# Mutating a minibinder against a pyridoxamine 5'-phosphate oxidase domain protein

The target was a pyridoxamine 5'-phosphate oxidase N-terminal domain-containing protein.

Target sequence: MPTQPSATRPTTRPTAELDARYSSAQNPRPGAEDVTVTQWTEALRQLDEAEIFWASTVRPDGRLHVTPVIAAWCQGVLYFSTGPGEQKARNLAHDGHCALTTGRNSLTEGLDLVIEGTAAQVTDPAVLERVIEAHETKYGPHITAPEGTFHGMGDLVRKGDVMVFALAPATAYGFGRDDGVYTHTRWSF

Starting binder: DDDDDEDDPETRRIIAELVALLRDFGDERQVEEVKKALAAAGPAERKRLARRLLSSARRTYSLMFG

Structure prediction before any mutation:
């Protein structure tokens, strides 16, 4: 029985909590609103904009493995890919727990994201077609020659030459910085 | 004279490397499409196109497989 996460689960919003220990609890400007959680819709915007994610997986002996991937959010799931012989693929075959992280490497601005959950290989052709479309929409300028003559992703995914994993989020974290205001948010799915 | 060649040696090396890379990842349809696009380009543009295609293929395969 496949364990594919639902690609059509866009109606469930995670529960957001502010970590008051590290968040600016009060806005010093008169009349301004106090700091509150980062909205999940802002996190989704950042997921769409972020190009490189770092995939953290667990080796059979418990050691971490961390390498970059490209990833696309589609209907409540964060999809990424790797080759079948890669360490992360072997790790996920043993233990599906993983995290994808992204951020701007800036002390003063941005929203750094951690998406934690369980990843499972996608085998359903209909889901694979949506993943191909999502990646081509997001990365097309970067994975297609400017002349539009190179489209290696779709055929390779359809043939099964590259593995696609679906990370179903369980917990996410957002670490926001904007003009000295810090916001730490945890989302529970 | 070496100038009789349609492509200079560096361009030929880039194209050979690109085709080999595509074949190593089993992407036979792309080999045909890439060859057609390179044949349609002028000599100066062919070198630049070949470089961009090779860079794009390396990036794509690195990120999708790696």
């Amino acid at each position: 029985m496949p364990t594919q996460p639902s690609a059509t689960r866009p109606t469930t919003r995670p529960t957001a909590e502010l970590d008051a220990r590290y968040s600016s609890a009060q806005n010093p400007r008169p009349g301004a609103e106090d700091v509150t959680v980062t909205q999940w819709t802002e996190a989704l915007r950042q997921l769409d904009e972020a190009e490189i994610f770092w995939a953290s997986t667990v080796r059979p002996d418990g050691r971490l493995h961390v390498t970059p991937v490209i990833a696309a959010w589609c209907q409540g799931v964060l999809y990424f890919s790797t080759g079948p012989g890669e360490q992360k693929a072997r790790n996920l075959a043993h233990d599906g727990h993983c995290a994808l992280t992204t951020g701007r490497n800036s002390l003063t601005e941005g929203l750094d994201l951690v998406i934690e959950g369980t990843a499972a290989q996608v085998t359903d052709p209909a889901v694979l077609e949506r993943v191909i479309e999502a990646h081509e929409t997001k990365y097309g300028p970067h994975i297609t020659a400017p002349e539009g003559t190179f489209h290696g992703m779709g055929d390779l995914v359809r043939k099964g030459d590259v593995m696609v994993f679906a990370l179903a989020p369980a917990t996410a974290y957002g670490f926001g910085r904007d003009d000295g205001v810090y916001t730490h948010t945890r989302w529970s799915f | 004279d070496d100038d009789d060649d349609e492509d200079d040696p560096e361009t030929r090396r880039i194209i050979a490397e690109l085709v080999a890379l595509l074949r190593d990842f089993g992407d036979e349809r792309q080999v045909e499409e890439v060859k057609k696009a390179l044949a349609a380009a002028g000599p100066a543009e062919r070198k630049r196109l070949a470089r961009r295609l090779l860079s794009s293929a390396r990036r794509t395969y690195s990120l999708m497989f790696g």

All structures and binding outcomes here were predicted by computer, and none was measured.

Trial 1. The starting binder, the first incumbent, received L22->W/F65->N. Its L22 lay against target F150, while F65, ending helix 3, packed against target G83, L156, D161 and V162. Predicted binding was reduced, and no reliable pose emerged. Asparagine may have been too small and polar for that largely greasy patch, or tryptophan too bulky.

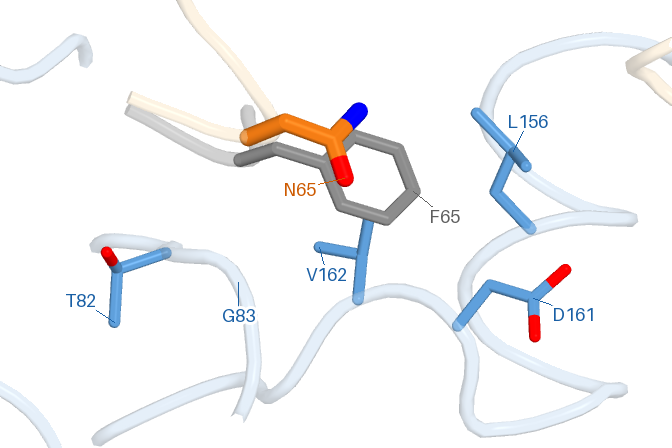
F65->N near target G83, L156 and V162, with old side chains gray, new ones orange and target residues blue. Here and below, any dashes link polar atoms that lie close in one sampled model; the description keeps to bonds found in a majority of the models.

Trial 2. F65->T/G66->Y changed the same phenylalanine and the terminal glycine, whose backbone hydrogen-bonded to target T82 and K88. Predicted binding fell, again without a dependable pose. Threonine offers little nonpolar surface, and tyrosine may have crowded the chain end.

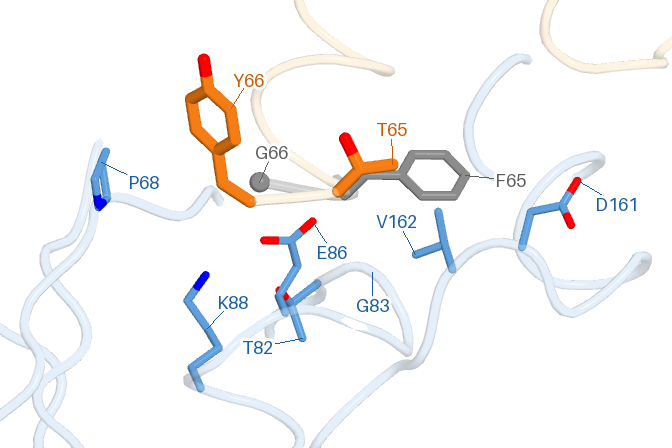
F65->T/G66->Y near target T82, G83, K88 and V162.

Trial 3. D27->E/G66->P lengthened an acid near the like-charged target D155 and replaced the hydrogen-bonding glycine. Predicted binding was reduced, and the binder's placement became uncertain. Proline is rigid and lacks a backbone NH, so it may have disrupted the terminal hydrogen bonds.

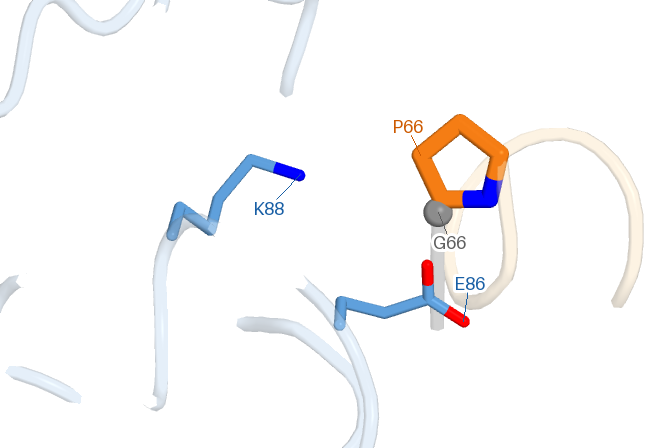
G66->P near target E86 and K88.

Trial 4. E28->N/E33->D altered helix 2, where E28 had no consistent contact and E33 grazed target T149. Predicted binding was essentially unchanged, and the incumbent stayed. N28 found no partner and D33 only brushed target T149 and H151, suggesting that both positions were peripheral in this pose.

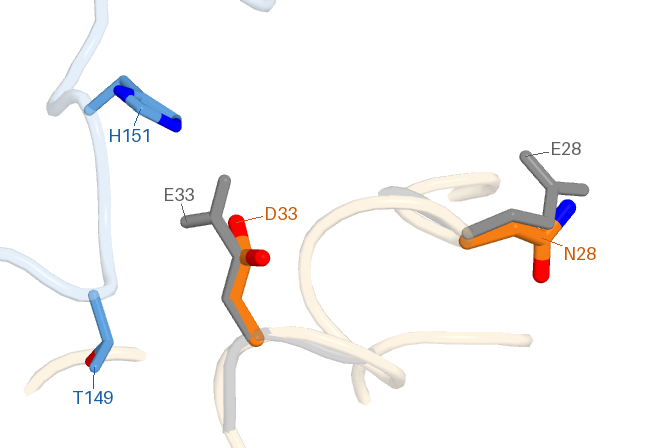
E33->D/E28->N with target T149 and H151.

Trial 5. Next came D27->N/T60->I/M64->N/F65->Q. Binder D27 sat near target D155, T60 touched target I143 and F150, and M64 and F65 covered a patch including target M153, L156 and V162. Predicted binding declined, with no trustworthy pose. Replacing neighboring hydrophobic side chains with amides was a plausible cause, though no mutation was isolated.

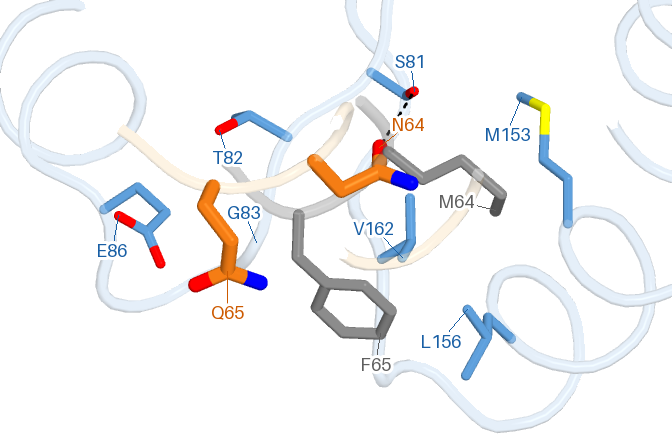
M64->N/F65->Q near target M153, L156 and V162.

Trial 6. In F25->R/T60->D/M64->I, the old phenylalanine skimmed target L156 and D161, the threonine met I143 and F150, and the methionine met M153 and V162. The mutations reduced predicted binding and left the pose unresolved. Burying aspartate against nonpolar residues would be costly, and branched isoleucine might not fit where flexible methionine had.

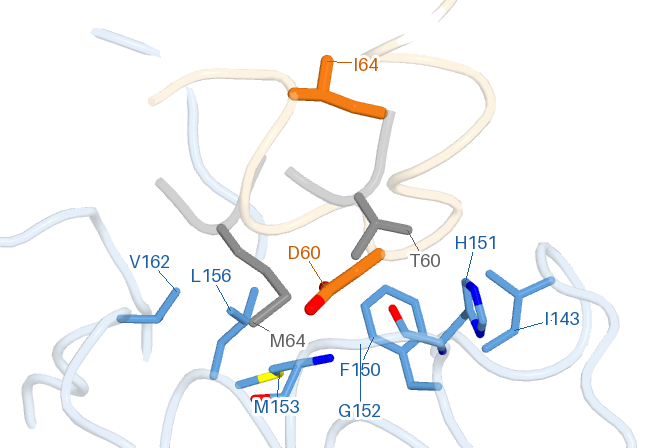
T60->D/M64->I near target I143, F150, M153 and V162.

Trial 7. G26->R/V34->T replaced a loop glycine, hydrogen-bonded through its backbone to target K159, and a valine with no regular contact. Predicted binding improved, making this the incumbent. R26 kept the bond and T34 remained unengaged, while binder D27 reached target L156 and binder Q30 bonded to the target T149 backbone. The benefit may have come indirectly, through a resettled loop.

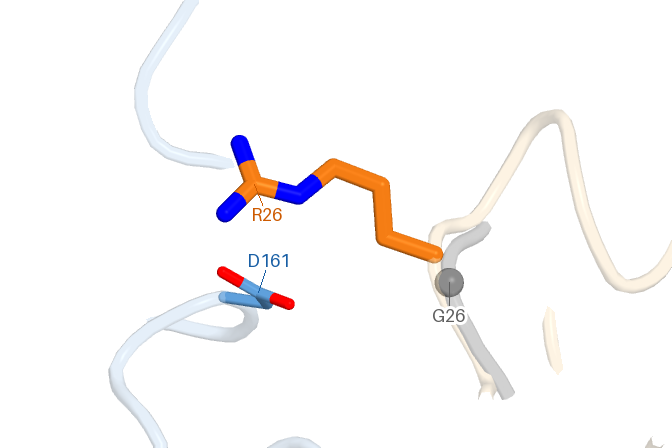
G26->R beside target D161.

Trial 8. L22->I/T60->I/F65->M followed. Binder L22 now only brushed target F150, T60 packed against target I143 and F150 and bonded to the I143 backbone, and F65 still occupied its patch. Predicted binding improved, and all three mutations were kept. The pose shifted: I22 met target T144, I60 nestled against Y139, H142 and I143, and M65 retained D161, V162 and a backbone bond to G83. Binder F25 gained target I143 and F150, while binder D27 left target D155 and bonded to the H151 backbone. Better nonpolar packing and less charge repulsion probably both helped.

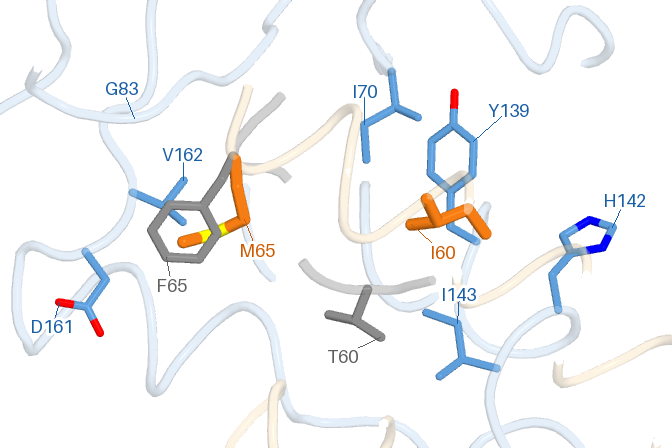
F65->M/T60->I near target Y139, H142, I143, D161 and V162.

Trial 9. D27->E/R59->L/L63->Q altered an aspartate bonded to the backbone of target H151 and G152, an arginine grazing I52 and P68, and a leucine against I52, P68, V69 and I70. Predicted binding was reduced. E27 kept its bonds, but L59 only brushed target I52, and Q63 lost I52 and I70. A polar amide probably suited this hydrophobic surface poorly.

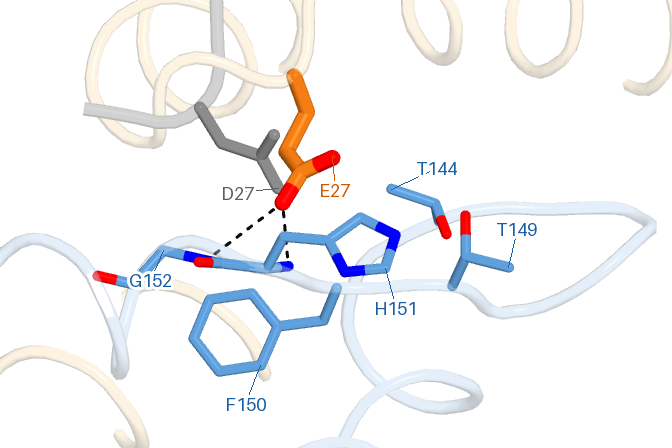
D27->E near target F150, H151 and G152.

Trial 10. I22->L/Q30->A/R59->F/L63->A revisited binder R59 and L63 beside target I52 and P68. It also changed I22, against target T144, and Q30, which touched T144 and hydrogen-bonded to T149. Predicted binding improved greatly, giving a new incumbent. F59 packed against target I52 and P68, A63 touched only V69, and binder I60 gained target I70. L22 kept its partner, while A30 lost the hydrogen bond. The ring and the small alanine may have fitted as a pair, but the credit could not be divided.

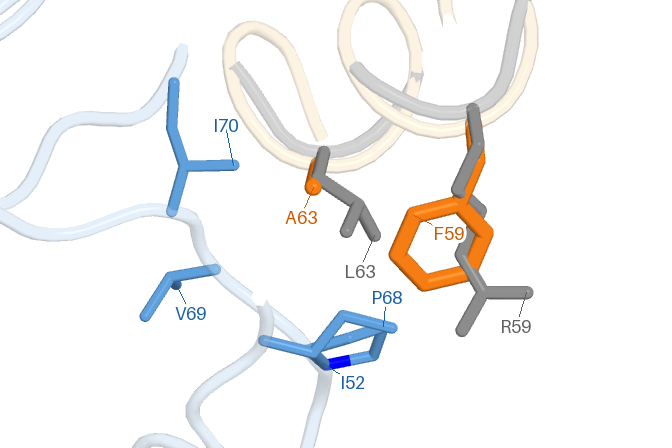
L63->A/R59->F near target I52, P68, V69 and I70.

Trial 11. V19->D/F25->L/S56->A changed a noncontacting valine, the ring against target I143, F150 and G152, and a serine bonded to the target H142 backbone. Predicted binding dropped sharply. L25 merely skimmed target G152 and L156, and A56 lacked the hydroxyl for the bond. Both losses probably mattered, and D19, still off the interface, may have unsettled helix 1.

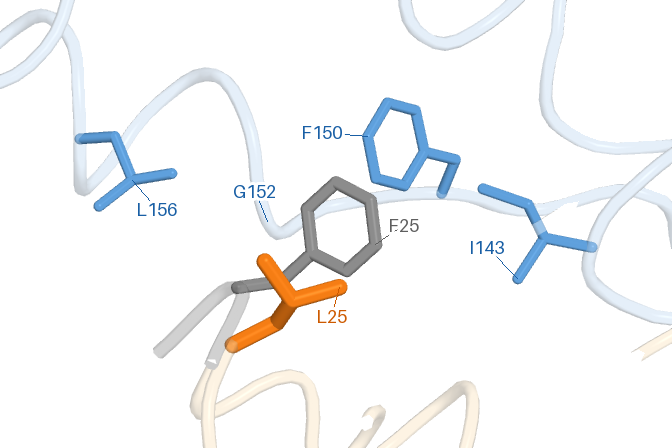
F25->L near target I143, F150, G152 and L156.

Trial 12. With A30->G/E33->R/I60->M, the outgoing alanine brushed target T144 and T149, the glutamate touched T149, and the isoleucine met I70, Y139, H142 and I143. Predicted binding was greatly reduced. G30 and R33 kept similar contacts, but M60 traded target H142 for F150, and binder S56 lost its hydrogen bond. Methionine may have disturbed that fit, and glycine may have loosened helix 2.

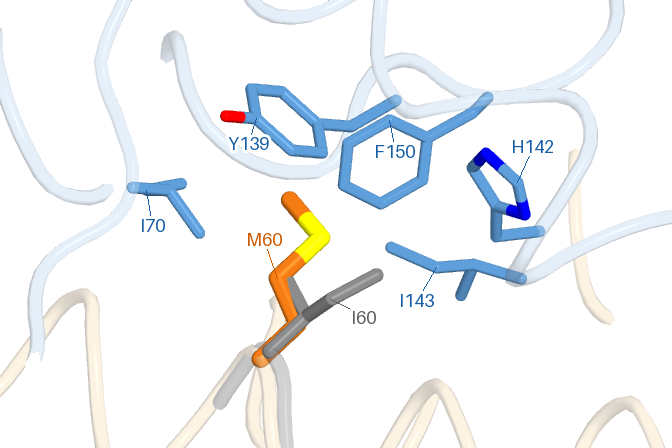
I60->M near target Y139, H142, I143 and F150.

Trial 13. R26->A/E33->K/F59->L replaced residues that respectively grazed target D155, L156, K159 and D161, touched T149, and packed against I52 and P68. A large reduction in predicted binding followed. K33 still touched target T149, but A26 and L59 had no lasting contacts. Leucine apparently could not cover the surface the ring had, and removing arginine near target acids may have added to the cost.

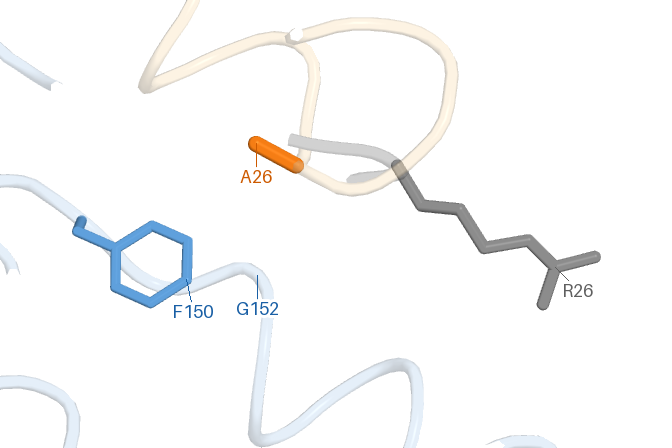
R26->A with target F150 and G152.

Trial 14. F25->L/I60->V shrank two binder side chains that shared target I143, with F25 also against F150 and G152, and I60 against I70, Y139 and H142. Predicted binding fell steeply. L25 made only glancing contacts, and V60 kept just target I143. The interface was probably left underpacked.

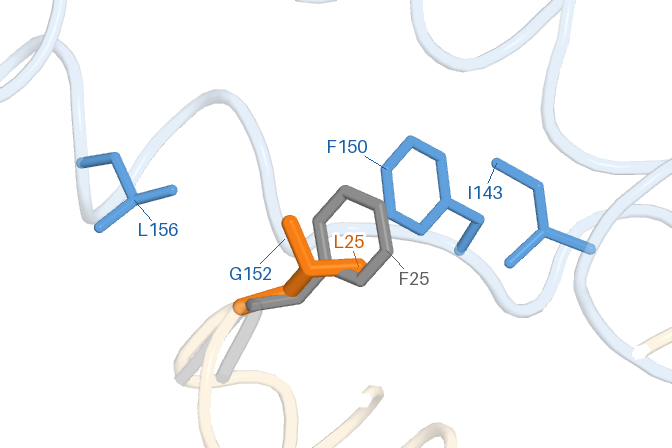
F25->L beside target I143, F150, G152 and L156.

Trial 15. D1->S/F25->L paired the same swap of the ring against target I143, F150 and G152 with a change at the noncontacting N-terminus. Predicted binding was reduced. L25 held only target F150, and binder S56 lost its hydrogen bond. Since S1 also made no contact, the missing ring was the likely cause. The decline was milder than in trial 14, suggesting that V60 had carried its own cost.

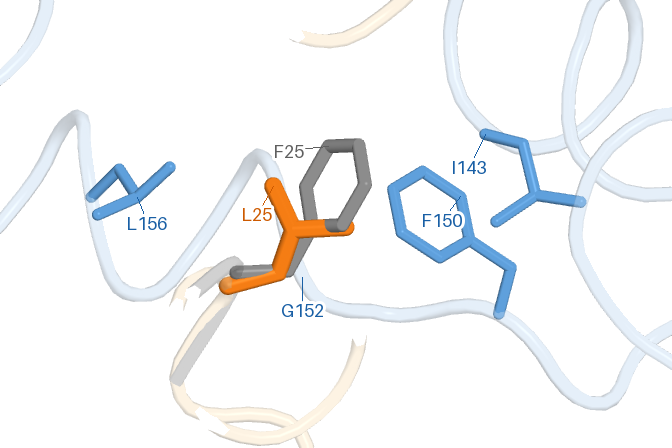
F25->L with target I143, F150, G152 and L156.

Trial 16. I60->M/A63->I replaced the isoleucine against target I70, Y139, H142 and I143 and the alanine against V69. Predicted binding was much reduced. I63 added target P68 and I70, but binder F59 lost P68, as though displaced. As in trial 12, M60 exchanged target H142 for F150 and the binder S56 bond disappeared. Extra contacts at one position seemed to come at its neighbors' expense.

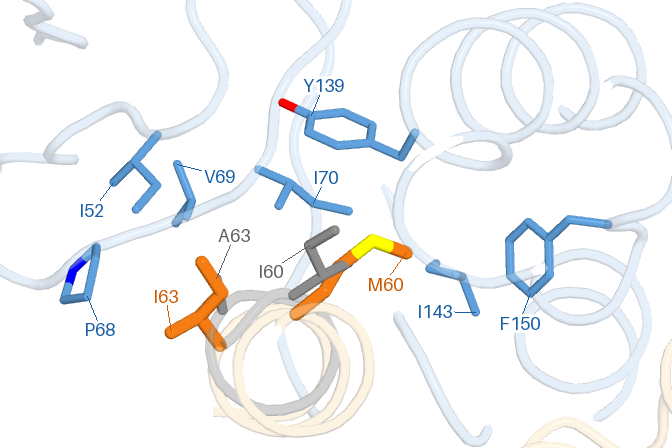
I60->M/A63->I near target P68, V69, I70 and I143.

Trial 17. R52->E/L53->A/S56->E/F59->M ran along binder helix 3. The old residues respectively grazed target P141, packed against H142, I143 and T144, bonded to the H142 backbone, and covered I52 and P68. Predicted binding was strongly reduced. M59 kept its partners, but E52 had none, A53 only brushed target H142, and E56 lost the bond. Binder T34 also lost its bonds to target A145, suggesting a broadly weakened hold on this loop.

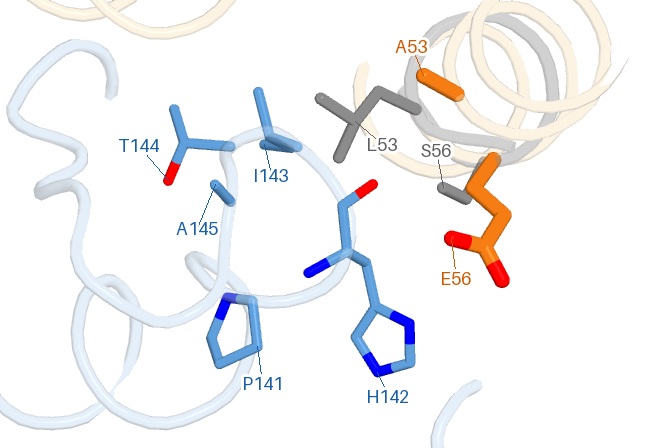
L53->A/S56->E near target H142, I143 and T144.

The best design came from trial 10, with a confidently modelled interface and predicted binding greatly improved over the start. It carried G26->R/Q30->A/V34->T/R59->F/T60->I/L63->A/F65->M.

Final binder: DDDDDEDDPETRRIIAELVALLRDFRDERAVEETKKALAAAGPAERKRLARRLLSSARFIYSAMMG

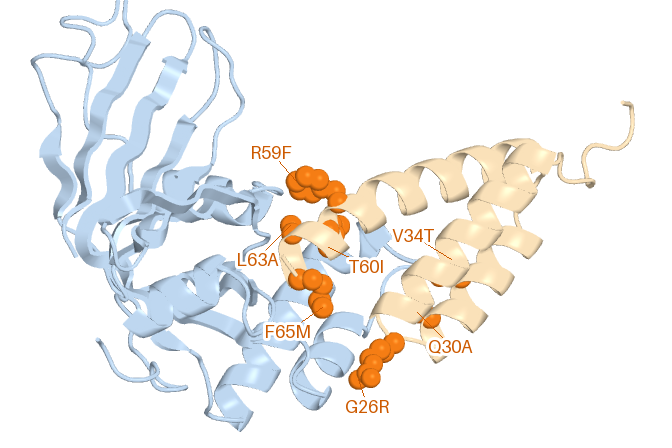
The final complex, with the target pale blue, the binder pale orange and side chains that differ from the start as orange spheres.

The predictions favor closely fitted nonpolar side chains along binder helix 3: L53 against target H142 to T144, F59 against I52 and P68, I60 against I70, Y139, H142 and I143, and a small A63 against V69. Binder M64 and M65 cover the region around target V162 and, with G66, make backbone bonds to target S81 to G83 and K88. On helix 1, an aromatic ring at 25 is favored against target I143, F150 and G152. Binder S56, D27 and T34 add hydrogen bonds to the target backbone at H142, H151 and G152, and A145, respectively.

The same predictions argue against leucine at binder 25 or 59, methionine or valine at 60, a larger residue at 63 beside F59, polar side chains at 64 and 65, and replacing S56 or G66. Every trial changed several residues together, so these preferences are inferences, with the ring at 25 the best supported.